Student: The target is a Streptomyces TetR/AcrR family transcriptional regulator C-terminal domain-containing protein: MSSNAGRAGFPPAFAARGLGRSPGSRREAGQGPVPADWREALEHAARRLRAVYSRHPWVAQAMASFTRPIVSANVMRYTEWVLRALGDTGLTPYQMIHTHLVRFAYVQGVAMAAELETQAQQDTGMSDEEWMARNEPQFDVITATGNYPLLNTLFTQAPFDLDLETLFEFGLARTLDGFAMMIAETSA

The starting minibinder is: MKIIITLKDFDLSEENIKELNKLVRKFAKRNKGVTEDQIKGLVRYLLYVYFDEESDEDEVKVTIEE

Folding the sequences together gives this model.
């Protein structure tokens, strides 16, 4: 599969058809300049994606159905922006693109879990808390066997609750820590 | 099916508008039965992630005509 990244610049801007912007109206572009710190840049990009997915959960599912590269100047521009954020890390382009793809995949996966929870609440009329309470007797039967001591510890502490925001931040931090270790190894 | 996308306060090039329409059409074909709200979210995603344009809810309007 080939990329057009090495062939052409981006086209010049044209006025939007069908809608006029008032001449004095300005809005700051979403991505802006590439932050000097690679971790800050990747965190920013991940949180931007999550913000859109939080407001439009179906989009995560729609975007997950594309396993083939999209040939588009703007998609290439976005990818190039991410790679430039990693430009001073000492990573190879191969490492840079995988770093980008892993981060993207992580955000996508959490967003799809959120979409599935939204669907489950619609289908059952139940929150995840109500579902857990309703199934507590089944969990109790299993934990009483003694075969799952770590799970039992989880169930007997404070209420066991999966908060997708906490999960997102936990996994993002762990993912970026892994990239930081790879970058430090390259510096050695 | 006809998808009408109305953008308020954007200064997109003709080429970017054509690209946006192409992407929306491609995704709509893959996802039979899409709603106006789903396409609105898709447009806002494409603008934000790929076209570097942040939007508010009222700046993107989608109408689907059969």

Where do they meet?

Tutor: Binder Y45, V49 and Y50 cover a hydrophobic patch including target L49, V52, M63 and Y78, while binder E19 hydrogen-bonds to target S72 and N74. Both the structures and the verdicts on binding come from computation, without measurement.

Student: Suppose the binder had N to S at position 16, K to E at 22 and L to R at 23. N16 hydrogen-bonds to target N74, K22 lacks steady contact, and L23 grazes target I70 and S72. Would it bind more poorly?

Tutor: Yes, by prediction. No reliable pose emerges. Losing that hydrogen bond or putting charge beside target I70 might be responsible.

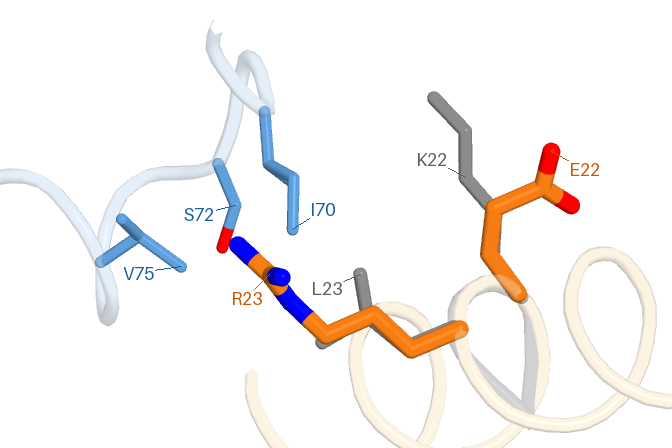
Binder L23R and K22E near target I70, S72 and V75, with old side chains gray, new ones orange and target residues blue. In every panel, a dashed line is a polar contact in that particular model; the text follows the consensus of the predictions, so the two can differ.

Student: I'm tempted to drop F to Y at position 10, E to K at 14 and R to K at 30. Only R30 has a steady partner, target F66. Would I miss a better binder?

Tutor: No, predicted binding declines. The pose is uncertain, leaving the cause unclear.

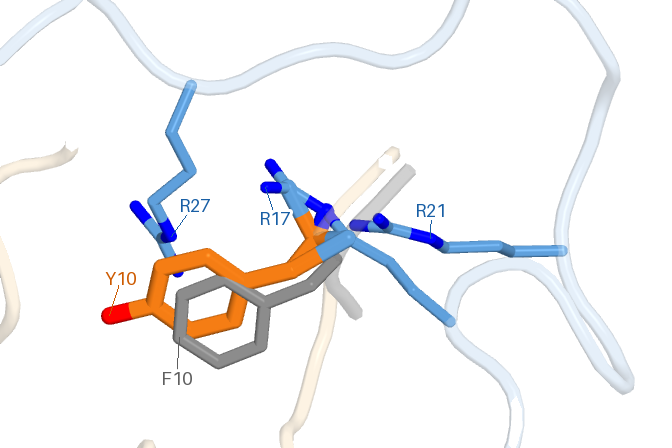
Binder F10Y near target R17, R21 and R27.

Student: Does E to I at position 53 help or hurt? E53 brushes target R21 and R27.

Tutor: It is predicted to help, and becomes the running best. I53 only grazes target F10, but the binder shifts, its K22 hydrogen-bonding to target V71's backbone and its K26 meeting target I70. The benefit may be indirect.

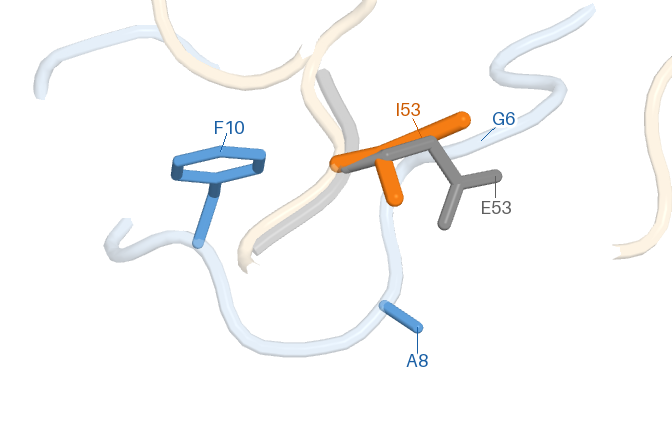
Binder E53I near target G6, A8 and F10.

Student: Suppose we add Y to W at position 45. Y45 lies against target L49, V52, Y53, V59 and M63, hydrogen-bonding to Y53. A poorer binder?

Tutor: Yes, far poorer in the model, with no dependable pose. Perhaps the larger ring doesn't fit in this setting.

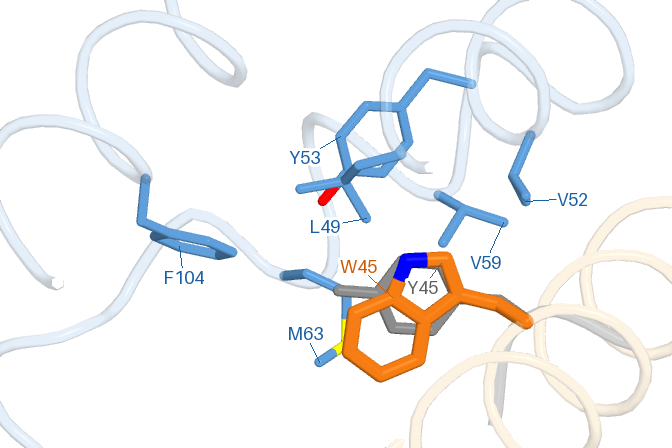
Binder Y45W among target L49, V52, Y53, V59, M63 and F104.

Student: Would I miss anything by skipping D to G at position 52? D52 currently has no steady partner.

Tutor: No, computed binding falls. G52 barely reaches the target, and binder E19 loses backbone hydrogen bonds to target A73 and N74. Glycine may loosen the loop.

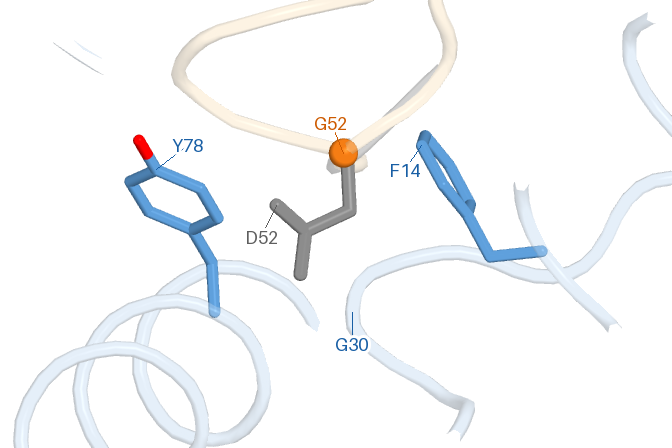
Binder D52G near target F14, G30 and Y78.

Student: How about E to D at position 19, R to Q at 44 and Y to W at 45? E19 bonds to target S72, A73 and N74, R44 bonds to target H56 near R55, and Y45 occupies the hydrophobic patch.

Tutor: Predicted binding is far better, so all three join the running best. D19 still bonds to target S72 and N74, Q44 rests on target H56, and W45 reaches target F104. Since tryptophan alone fares badly, it seems to need this company. Removing repulsion from target R55 may help.

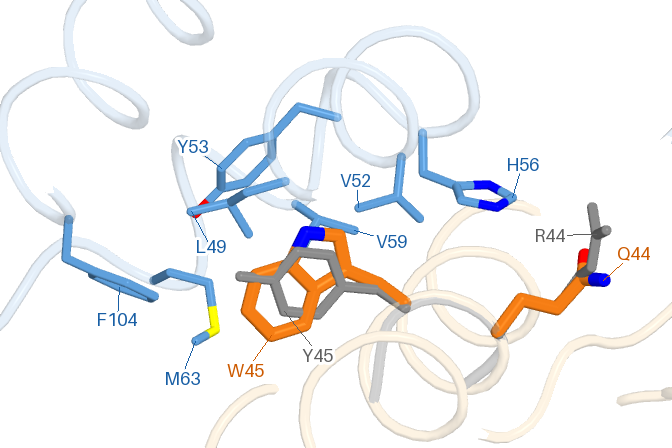
Binder Y45W and R44Q near target Y53, H56, M63 and F104.

Student: Suppose we make D to E at position 19, N to A at 31 and Y to P at 48. D19 holds target S72 and N74, N31 touches target W58 and A62, and Y48 contacts target R48 and V52. Poorer?

Tutor: Yes, a large predicted loss. E19 lacks the bonds to target N74, A31 scarcely touches target W58, and proline may distort the binder's helix.

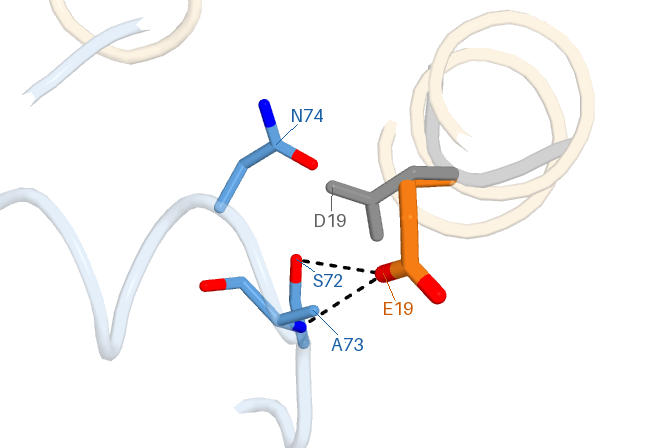
Binder D19E near target S72, A73 and N74.

Student: Can I drop F to M at position 10, R to Q at 30 and D to E at 52? F10 touches target R27, R30 makes glancing contacts, and D52 salt-bridges target R48.

Tutor: Yes, predicted binding is about the same, so the running best stands. The salt bridge goes and M10 and Q30 barely engage, suggesting the old contacts are dispensable here.

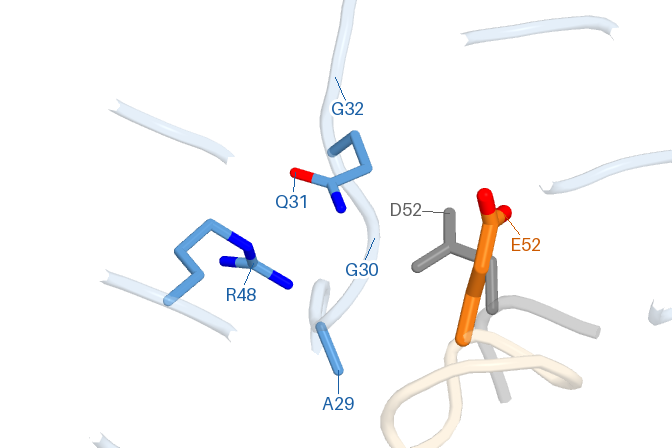
Binder D52E near target G30, Q31 and R48.

Student: Better or worse with D to N at position 9, Y to E at 48 and V to I at 49? D9 grazes target arginines, Y48 contacts target R48 and V52, and V49 touches target L49 and Y78.

Tutor: Better, by prediction, and all three carry forward. E48 salt-bridges target R55, I49 adds target V52, and N9 brushes target P12. Complementary charge and fuller packing could both contribute.

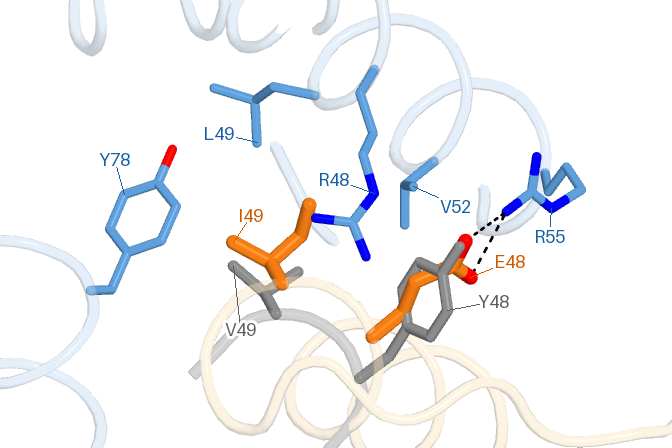
Binder V49I and Y48E near target L49, V52, R55 and Y78.

Student: Suppose we add F to V at position 10, Q to E at 38 and E to V at 59. F10 now touches target P12, Q38 rests on target W58, and E59 grazes target R21. Poorer?

Tutor: Yes, in the model. E38 stays on target W58, but neither valine finds a partner, and binder L23 leaves target I70. The shifted pose may be the cost.

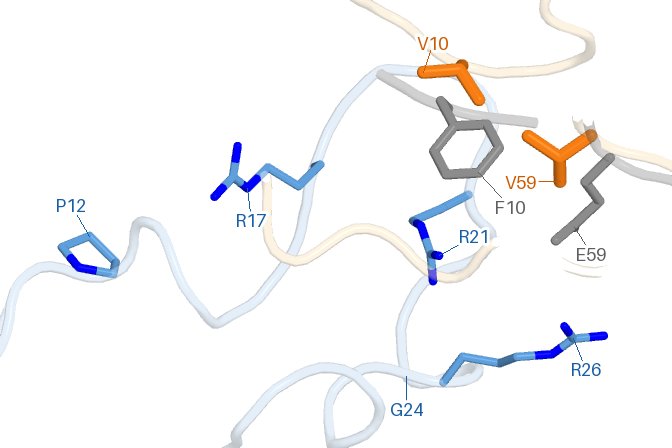
Binder F10V and E59V near target P12, R17 and R21.

Student: Should I keep F to A at position 10, E to N at 48 and F to H at 51? The old residues meet target P12, R55 and N74, respectively.

Tutor: No, predicted binding drops sharply. N48 and H51 hydrogen-bond to target R48 and N74, but A10 loses contact, the R55 salt bridge disappears, and binder W45 leaves target F104. The new bonds apparently can't compensate.

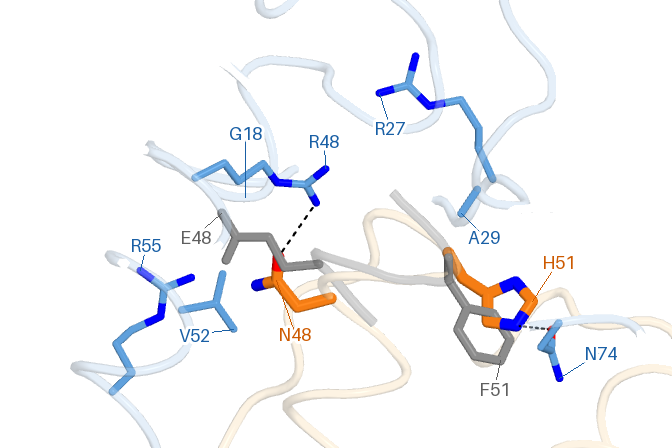
Binder F51H and E48N near target R48, R55 and N74.

Student: How would you assess R to L at position 30, E to S at 48 and Y to M at 50? R30 touches target F66, E48 pairs with target R55, and Y50 covers target M63, N74, V75 and Y78.

Tutor: Far worse, as modelled. L30 loses contact, S48 touches just target R48, and M50 keeps only target N74. Losing both ring and salt bridge probably unseats the binder.

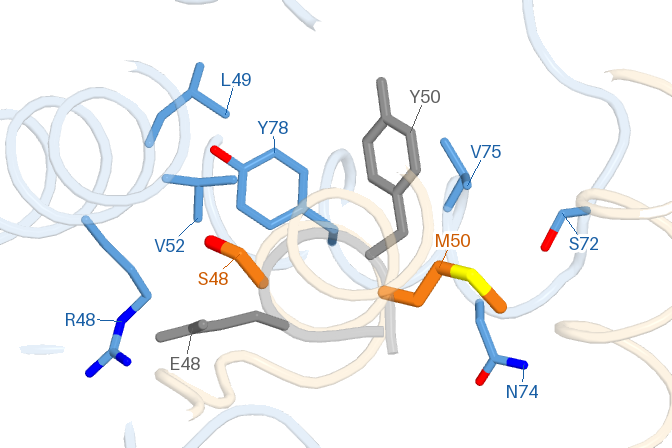
Binder Y50M and E48S near target R48, N74, V75 and Y78.

Student: Suppose we make K to R at position 2, I to M at 39 and Y to F at 50. Only Y50 contacts the target, at those same residues. Poorer?

Tutor: No, predicted to be better, giving a new running best. F50 keeps target N74, V75 and Y78, though not M63. This greasy spot may prefer a ring without a hydroxyl, but R2 and M39 could contribute without touching the target.

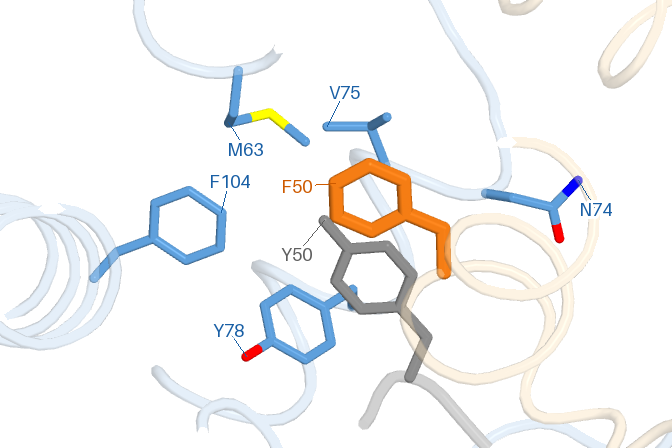
Binder Y50F near target M63, N74, V75 and Y78.

Student: I'm tempted to skip D to E at position 11, R to Q at 25 and E to D at 59, none steadily touching the target. Any loss?

Tutor: No, computed binding is comparable, and they aren't kept. The replacements also stay off the interface, which likely explains it.

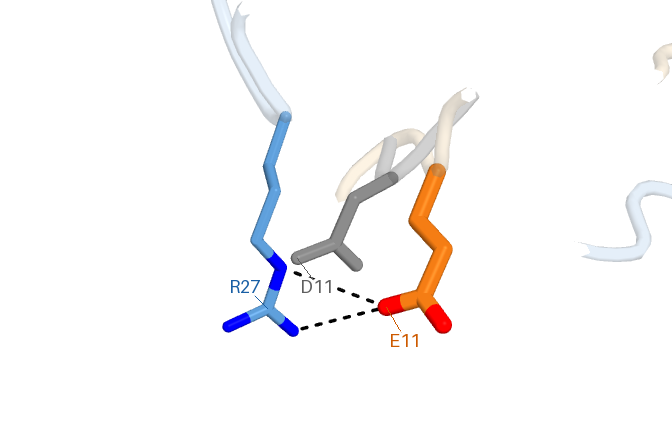
Binder D11E near target R27.

Student: Better or worse with D to Y at position 19, F to L at 50 and D to G at 52? D19 bonds to target S72 and N74, F50 touches target N74, V75 and Y78, and D52 salt-bridges target R48.

Tutor: Far worse, by prediction. Y19 moves to target V71, L50 to target S72, and G52 loses the bridge. Removing several anchors together probably displaces the binder.

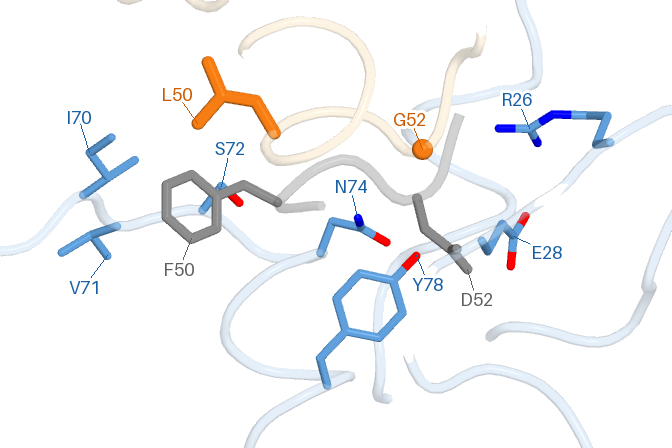
Binder D52G and F50L near target S72, N74 and Y78.

Student: Which design is best overall?

Tutor: The one from the step introducing F50, predicted to bind far better than the start: MRIIITLKNFDLSEENIKDLNKLVRKFAKRNKGVTEDQMKGLVQWLLEIFFDIESDEDEVKVTIEE

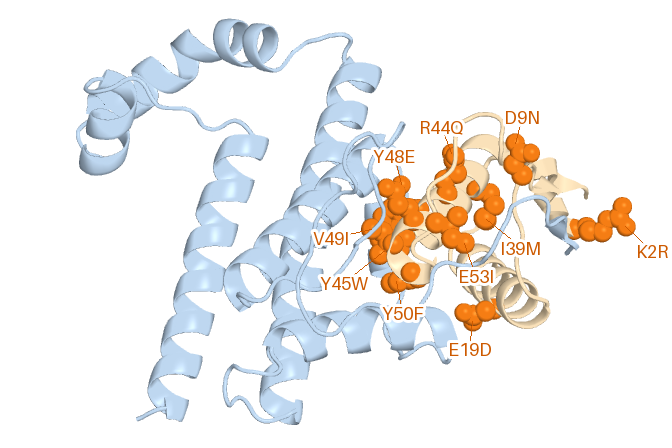
The final complex, target pale blue and binder pale orange, with side chains differing from the start as orange spheres.

Student: So what does this target want?

Tutor: The predictions favor a hydrophobic core of binder W45, I49 and F50 against target L49, V52, M63, Y78 and F104, with W45 accompanied by D19 and Q44. Around it, they favor a short acid at 19 for target S72 and N74, a neutral residue at 44 and an acid at 48 near target R55. They disfavor glycine at 52 and combinations that remove the ring at 50 or put proline or small polar residues at 48. Most substitutions come in groups, so individual credit remains uncertain.